# A helical minibinder against a Turicibacter transposase family protein

The surface that the binder covers on this Turicibacter transposase family protein combines helices, strands and loops, with hydrophobic side chains interspersed among charged ones. A 67-residue minibinder lays two helices across it.

Target sequence: MNLNVFFPENLMIQSIENNEHIILICLKSESKFNHCPLCGMKSHQVHSTYLRKPLDASILNKPVQLRIQAKKFFCLNPNCKRQIFTERFTGFLNAYRRLTIRLEEVFLQLSLSMSAEALSRFLFKLGYKRSGDALLDLLRRIDSTEKDIKNQSLTHIGVDDFSFRRGSTLERLFVI

Starting binder sequence: MSEERRRRAEKVLTLLLVIARRYLELIAAYLGMSEEEIKEFYKESEEEFEELLEMFEEEMEEEEKKQ

In silico complex, binder last:
């Protein structure tokens, strides 16, 4: 299995702890540069490091907590108002978010199929404790930055009822 | 509940399982798990996925009754 495909290639696994109720994965940024989010200028000057703790998609009922040692860079553009910026993980983790993009997509797509209360009960079984009101607030924040998240990640037409029949679904997915 | 909504929800559940499979493989490789340990982990995951499917069906049926 190619581990770099699962995480951004500049994030290196430092440790994995398989605890009874949660999986902890520590990642460290090996980025040598990043681009200022305001002016776009490349920077290789590290200001400091900081810790990001997003949740990622669970292993069924066991949530995965990431601990990412990420970098802050100086903006090197003298004409830019930004002096220091946090490293961006485009396509994986948005700035200031507590969920990875793939987990946000899961929450948002499920919310299109069930009420917030039903989703809250379902996510609790996956290890994500959220009240219906807290879930609605989270979904509003996710939706405000994901304008084109209709069904783009799930546009594939499959055999719906067959795909979720007991036994056959698990056998197909876990055998491969 | 419309067939479109159920189909969308089932695709998302399939995605969750695919991601869980990828995580299992990553953890097994990193920790050097034996074949027996991997097999037991998969067995536990199958049992809990069956519970998720039952709960999913119950929630979708409740949503249909609200129609």
């Amino acid at each position: 299995m190619n581990l770099n495909v699962f995480f951004p290639e500049n994030l290196m696994i430092q440790s994995i702890e398989n605890n009874e109720h949660i999986i902890l994965i520590c990642l460290k940024s090996e980025s040598k540069f990043n681009h200022c989010p305001l002016c776009g200028m490349k920077s290789h000057q590290v200001h400091s490091t900081y810790l990001r703790k997003p949740l990622d998609a669970s292993i069924l009922n066991k949530p995965v907590q990431l601990r990412i040692q990420a970098k802050k860079f100086f903006c090197l553009n003298p004409n830019c108002k930004r002096q220091i910026f946090t490293e961006r993980f485009t396509g994986f983790l948005n700035a200031y978010r507590r969920l990875t993009i793939r987990l946000e997509e899961v929450f948002l797509q499920l919310s299109l199929s069930m009420s917030a209360e039903a989703l809250s009960r379902f996510l609790f079984k996956l290890g994500y404790k959220r009240s219906g009101d807290a879930l609605l607030d989270l979904l509003r924040r996710i939706d405000s930055t994901e304008k084109d998240i209709k069904n783009q990640s799930l546009t594939h037409i499959g055999v719906d009822d067959f795909s979720f029949r007991r036994g056959s679904t698990l056998e197909r997915l876990f055998v491969i | 509940m419309s067939e479109e909504r159920r189909r969308r929800a089932e695709k998302v559940l399939t995605l969750l399982l695919v991601i869980a499979r990828r995580y299992l493989e990553l953890i097994a490789a990193y920790l050097g798990m034996s074949e027996e340990e991997i097999k037991e982990f998969y067995k536990e995951s199958e049992e809990e996925f069956e519970e998720l499917l039952e709960m999913f069906e119950e929630e979708m049926e409740e949503e249909e009754k609200k129609q």

All structures and effects on binding described here are computed predictions, not measurements. Each design introduces replacements into the template, meaning the best binder so far, and is compared with it.

## The inner faces of the two helices

Following L15Y/S45V, the complex shows improved predicted binding. On binder helix 1, Leu15 only grazes target Val106, whereas Tyr15 lies against Arg102, Val106 and Ile157. On helix 2, position 45 exchanges target Phe174 for Leu60. Both replacements plausibly bury more nonpolar surface, although their contributions cannot be separated. This design becomes the template.

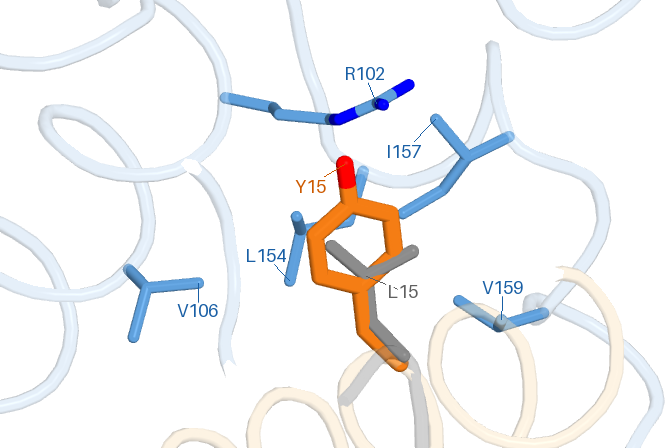
L15Y near target Arg102, Val106 and Ile157, with the old side chain gray, the new one orange and target residues blue. Throughout, dashed lines are the polar contacts of just the one model drawn; the description keeps to bonds found in a majority of the models.

For the R21N variant, the modelled interface binds about the same. Binder Arg21, on helix 1, touches target Leu173 and hydrogen-bonds to its backbone, while the shorter asparagine finds no stable partner. That bond therefore appears dispensable. The template is unchanged.

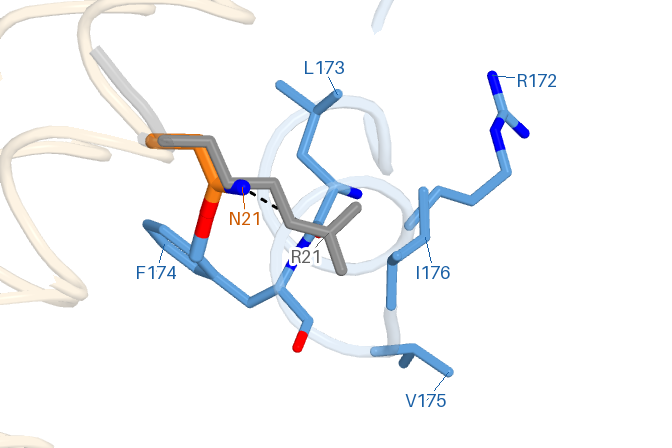
R21N beside target Arg172, Leu173 and Phe174.

R8Y/Y30L greatly weakens predicted binding and is discarded. In the template, binder Arg8 hydrogen-bonds to target Gln109 and touches Leu112. At the other end of helix 1, Tyr30 covers target Ile13, Ser15 and Ile16 and bonds to the Gln14 backbone, which a leucine side chain cannot do. The variant cannot be placed reliably on the target, and either replacement could be responsible.

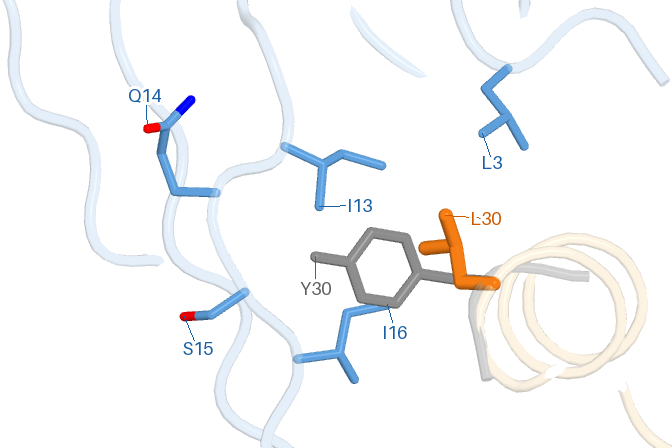
Y30L with target Ile13, Gln14, Ser15 and Ile16.

Judged against the template, V45I confers essentially no change in computed binding. The larger side chain reaches target Ile59 as well as Leu60, but binder Leu24 loses its own contact with Ile59, so packing may simply be redistributed. Val45 stays.

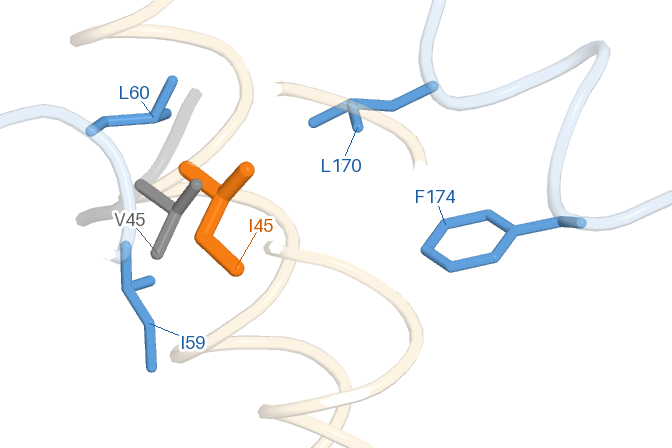
V45I beside target Ile59 and Leu60.

The binder bearing A9M/R21H/F41Y is predicted to hold the target better than the template, and succeeds it. Where Ala9 of helix 1 merely brushes target Ser113, methionine extends to Leu110, Met114 and Phe122. Binder His21 gives up the bond to target Leu173, and Tyr41 on helix 2 has no persistent contact. Hydrophobic packing by Met9 is the likeliest explanation, though no design isolates it.

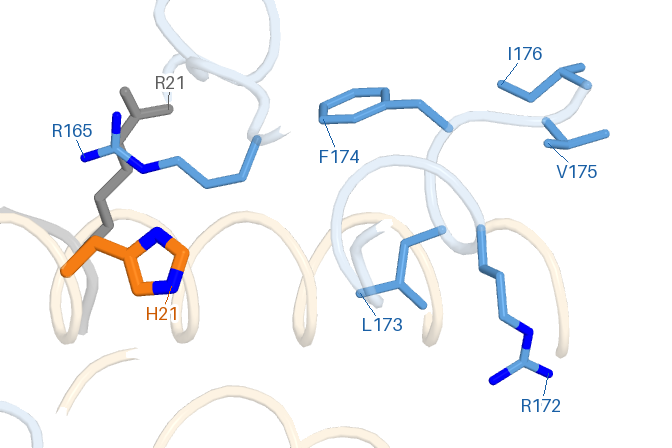
R21H near target Arg165, Leu173 and Phe174.

## Helix 1 and the target's helical surface

Following Y15M/M55E, the complex shows severely impaired binding in the prediction, and the template stands. Binder Met15 keeps only target Val106, abandoning Arg102, Ile157 and Phe162. On helix 2, Glu55 forms a salt bridge with target Lys125 but lacks methionine's contacts with Arg121 and Phe122. Lost packing at both sites probably outweighs the new charge pair.

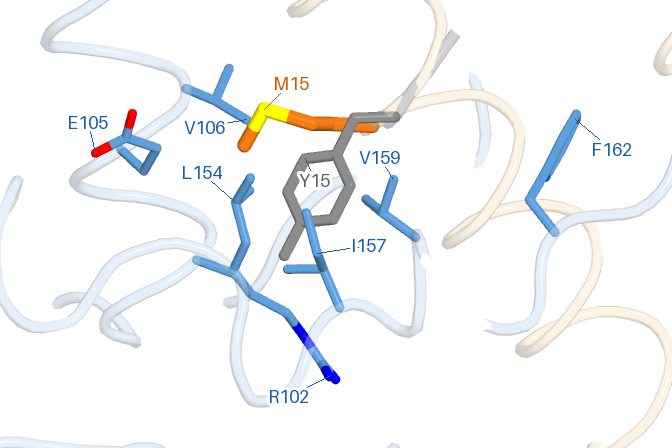
Y15M among target Arg102, Val106, Ile157 and Phe162.

For the Y15V/Y23F/M55F variant, the interface is expected to bind far worse, and none of these is kept. Binder Val15 reaches only target Ile157 and Val159. Phe23, also on helix 1, retains most of tyrosine's hydrophobic neighbors but has no hydroxyl to bond with target Asp56 and Arg102. Binder Phe55 preserves methionine's partners, so suspicion falls mainly on the lost tyrosines.

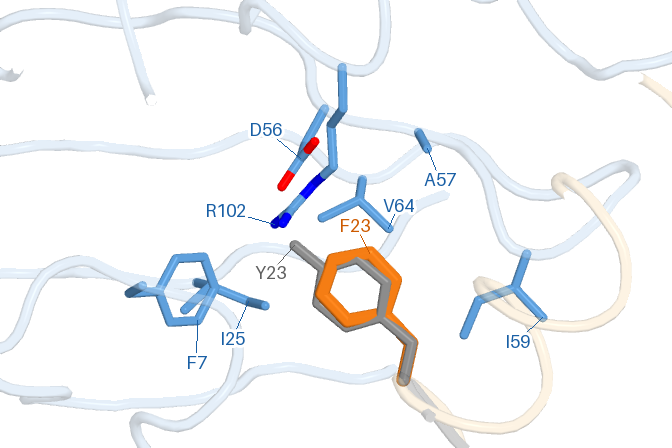
Y23F with target Ile25, Asp56, Val64 and Arg102.

R8Q weakens modelled binding, so Arg8 remains. The binder's arginine hydrogen-bonds to target Gln109 and rests against Leu112 and Leu154, whereas glutamine only skims the surface. The site seems to need arginine's reach together with its polar tip.

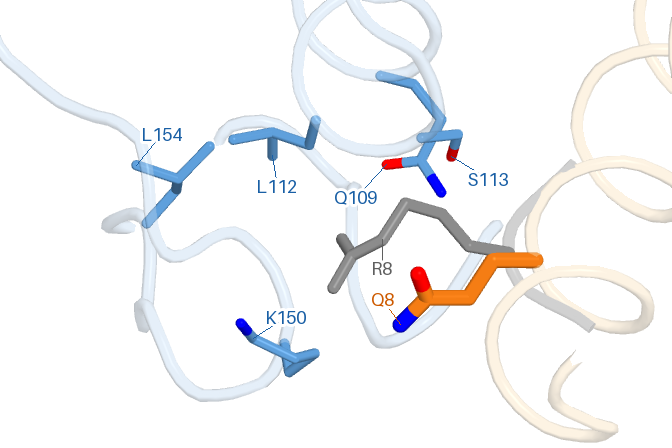
R8Q near target Gln109, Leu112 and Leu154.

Relative to the template, T14A/I19Y confers no appreciable change in predicted binding and is not adopted. On helix 1, Ala14 keeps target Leu173 but releases Phe174. Tyr19 adds target Arg102 and Ile157 to isoleucine's contacts, while binder Tyr15 loses Arg102 and Val106. The neighboring tyrosines may compete for one patch.

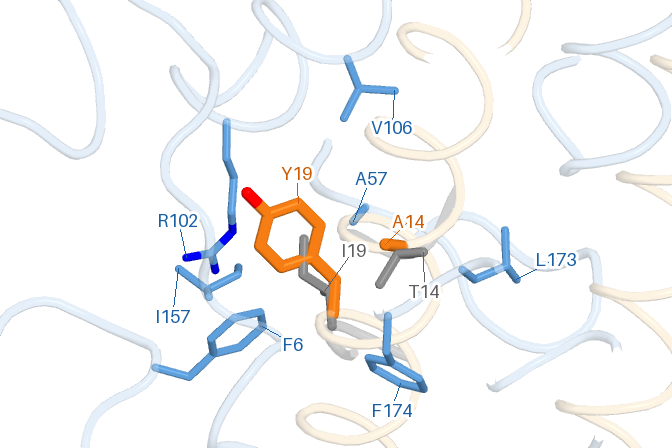
T14A/I19Y with target Phe6, Arg102, Ile157 and Leu173.

## The target's strands and the flanking helix

The binder bearing L16V/Y23S/E50Q is predicted to adhere far worse than the template, which is retained. In the template, binder Leu16 touches target Val106, Glu50 hydrogen-bonds to target Thr169, and Tyr23 nestles among target Phe6, Phe7, Ile25, Asp56 and Val64. Serine would probably leave that pocket unfilled, but the variant has no dependable bound structure from which to assign a cause.

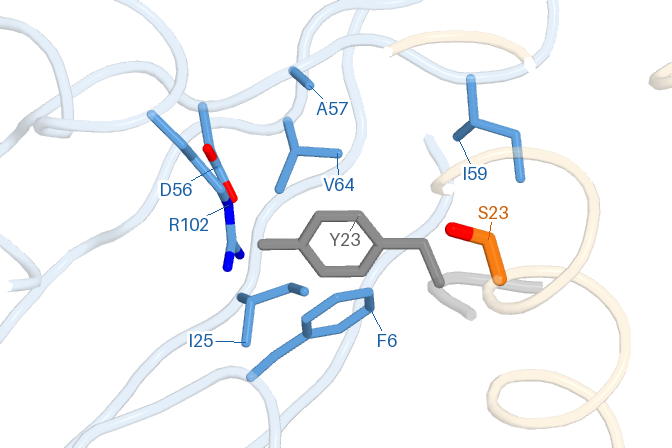
Y23S laid onto the template's pose, with target Phe6, Ile25, Asp56 and Val64.

Following M33Y, the complex shows improved computed binding. Met33, in the loop between the binder's helices, has no lasting target contact, while tyrosine hydrogen-bonds to Asn18 on a target strand. Binder Tyr23 and Tyr41 also pick up target Ile59 and Leu60, respectively. A long side chain with a polar tip apparently extends the interface, and Tyr33 enters the template.

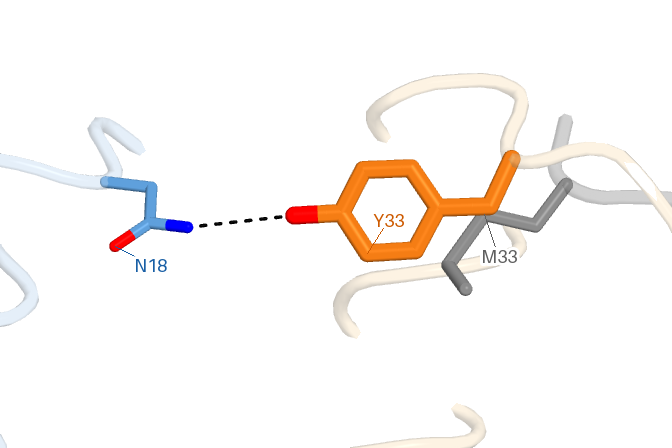
M33Y beside target Asn18.

For the M55E variant, the predicted interface binds worse, so Met55 stays. Now tested alone, glutamate again trades contact with target Arg121 and Phe122 for a salt bridge to Lys125. Despite the flanking positive charges, covering the phenylalanine ring appears more valuable than pairing with the lysine.

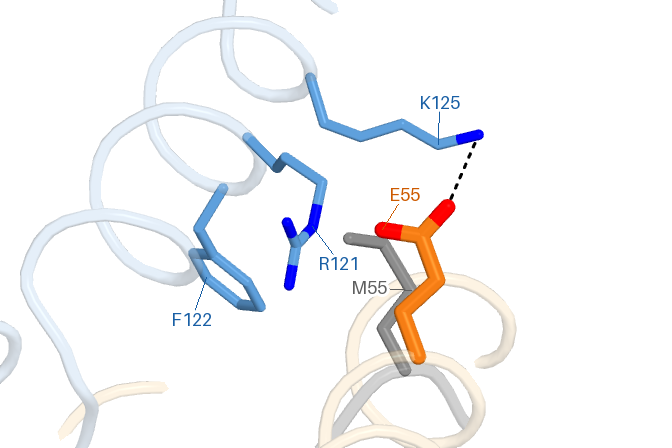
M55E with target Arg121, Phe122 and Lys125.

L26I leaves predicted binding essentially unchanged and is not carried forward. Leu26 of binder helix 1 touches target Leu3, Phe7, Ile13 and Ile16, and isoleucine only Phe6. Binder Ile27 takes over target Ile16, which may partly compensate.

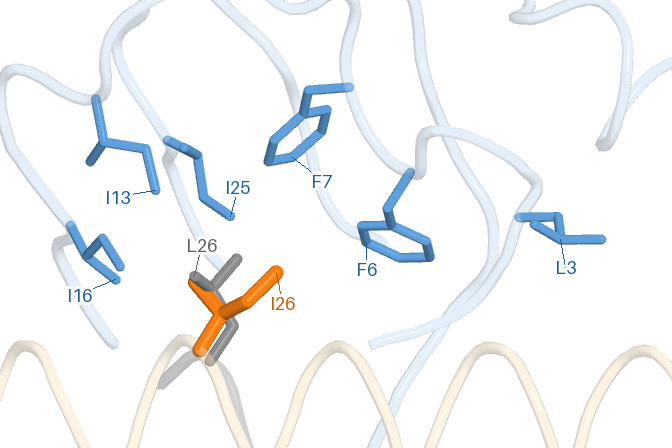
L26I among target Leu3, Phe6, Phe7, Ile13 and Ile16.

## Helix 2 and its surroundings

Judged against the template, V18M/E59D confers about the same modelled binding, and neither replacement is kept. Met18 on helix 1 adds target Gly158 and retains Phe162, although binder Tyr15 loses that ring. Asp59 on helix 2 releases target Ala118 but preserves the salt bridge to Arg121, suggesting that either acid can serve.

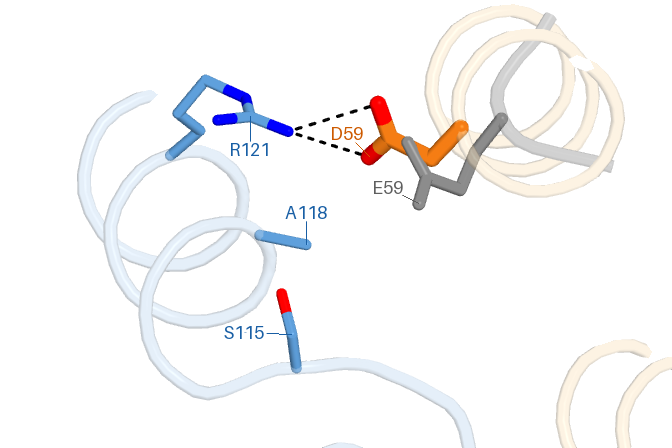
E59D near target Ser115, Ala118 and Arg121.

The binder bearing I19Y/M55E is expected to hold the target far worse than the template and is set aside. Binder Tyr19 again meets target Arg102 as Tyr15 loses it, this time along with Phe162, and Glu55 again forfeits target Arg121 and Phe122. The binder also shifts on the target. Since the penalty exceeds that of M55E alone, Tyr19, tolerated earlier, may become costly once helix 2 is loosened.

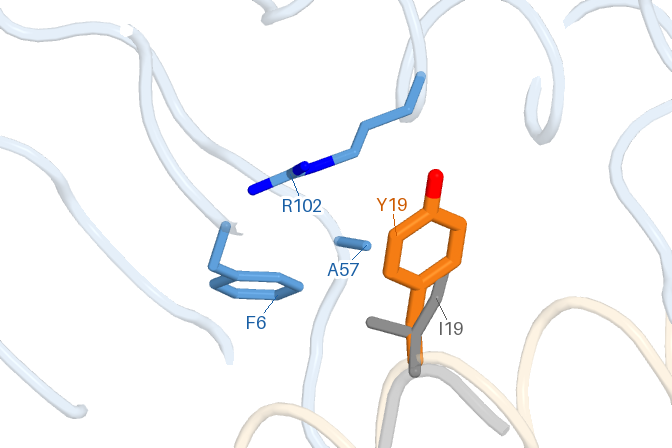
I19Y with target Phe6, Ala57 and Arg102.

Following I27F/V45T/E51R, the complex shows impaired predicted binding, and the template is kept. Phe27 on helix 1 adds target Ile16 and Ile59, but binder Tyr23 no longer rests against target Asp56. On helix 2, Thr45 still touches target Leu60, while Arg51 loses glutamate's salt bridge to target Lys125. Charge reversal or crowding by the new ring could each contribute.

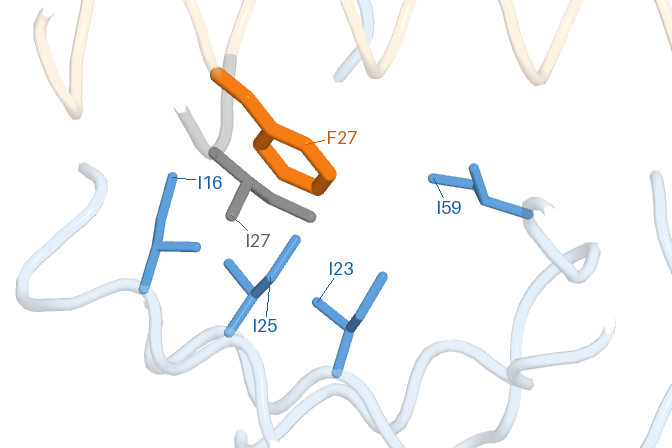
I27F among target Ile16, Ile23, Ile25 and Ile59.

For the V45T/E48K/L52A variant, the computed interface binds worse, and the replacements are dropped. Binder Thr45 scarcely reaches target Leu60, and Lys48 lacks glutamate's hydrogen bonds to the backbone of target Leu60 and Asn61. Binder Ala52 keeps target Phe122 but not Lys125 or Leu126, and the salt bridge from binder Glu51 also disappears. The loss may reflect a general loosening along helix 2.

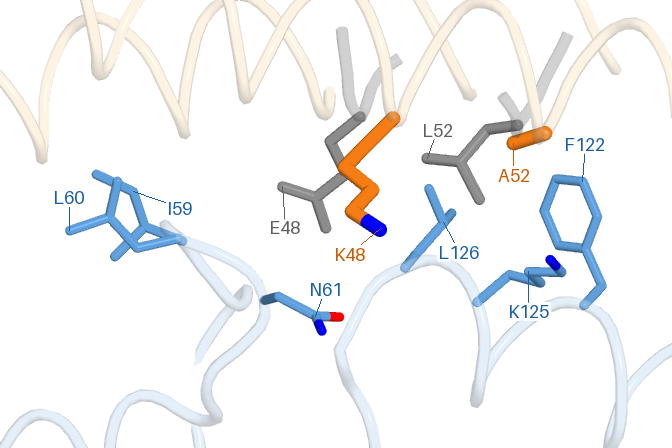
E48K/L52A with target Leu60, Asn61, Phe122, Lys125 and Leu126.

## The interface as a whole

The best design carries A9M/L15Y/R21H/M33Y/F41Y/S45V. It is predicted to bind far better than the starting binder, and its interface is modelled with confidence.

Final binder sequence: MSEERRRRMEKVLTYLLVIAHRYLELIAAYLGYSEEEIKEYYKEVEEEFEELLEMFEEEMEEEEKKQ

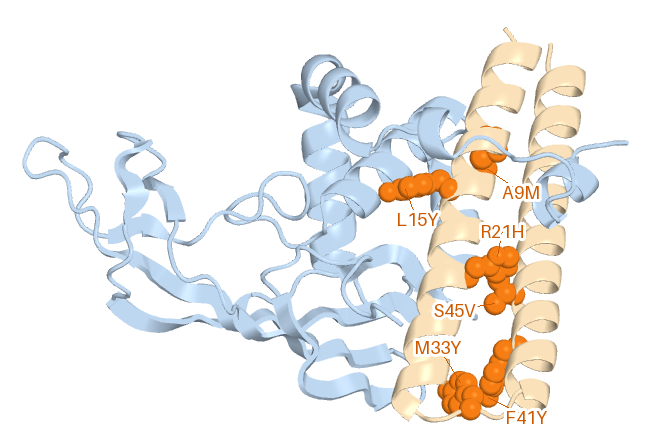
The final complex, with the target pale blue, the binder pale orange and side chains that differ from the start as orange spheres.

On binder helix 1, the predictions favor large side chains: arginine at position 8 to reach target Gln109, methionine at 9 against target Leu110, Met114 and Phe122, and tyrosine at 15 across target Arg102, Val106 and Ile157. They also favor tyrosines at binder positions 23 and 30 and at loop position 33, which hydrogen-bond to the target's strands. Of these, only positions 8 and 33 are tested alone.

On helix 2, the predictions favor nonpolar side chains at position 45, against target Leu60, and at 52 and 55, over target Phe122. Acids at binder positions 48, 51 and 59 appear to suit the target's loop backbone, Lys125 and Arg121, respectively. Binder positions 14, 18, 21 and 26 tolerate the replacements tried. The predictions argue against shortening Arg8, replacing the helix 1 tyrosines, reversing the charges of helix 2, or giving up the packing of Met55 for a salt bridge.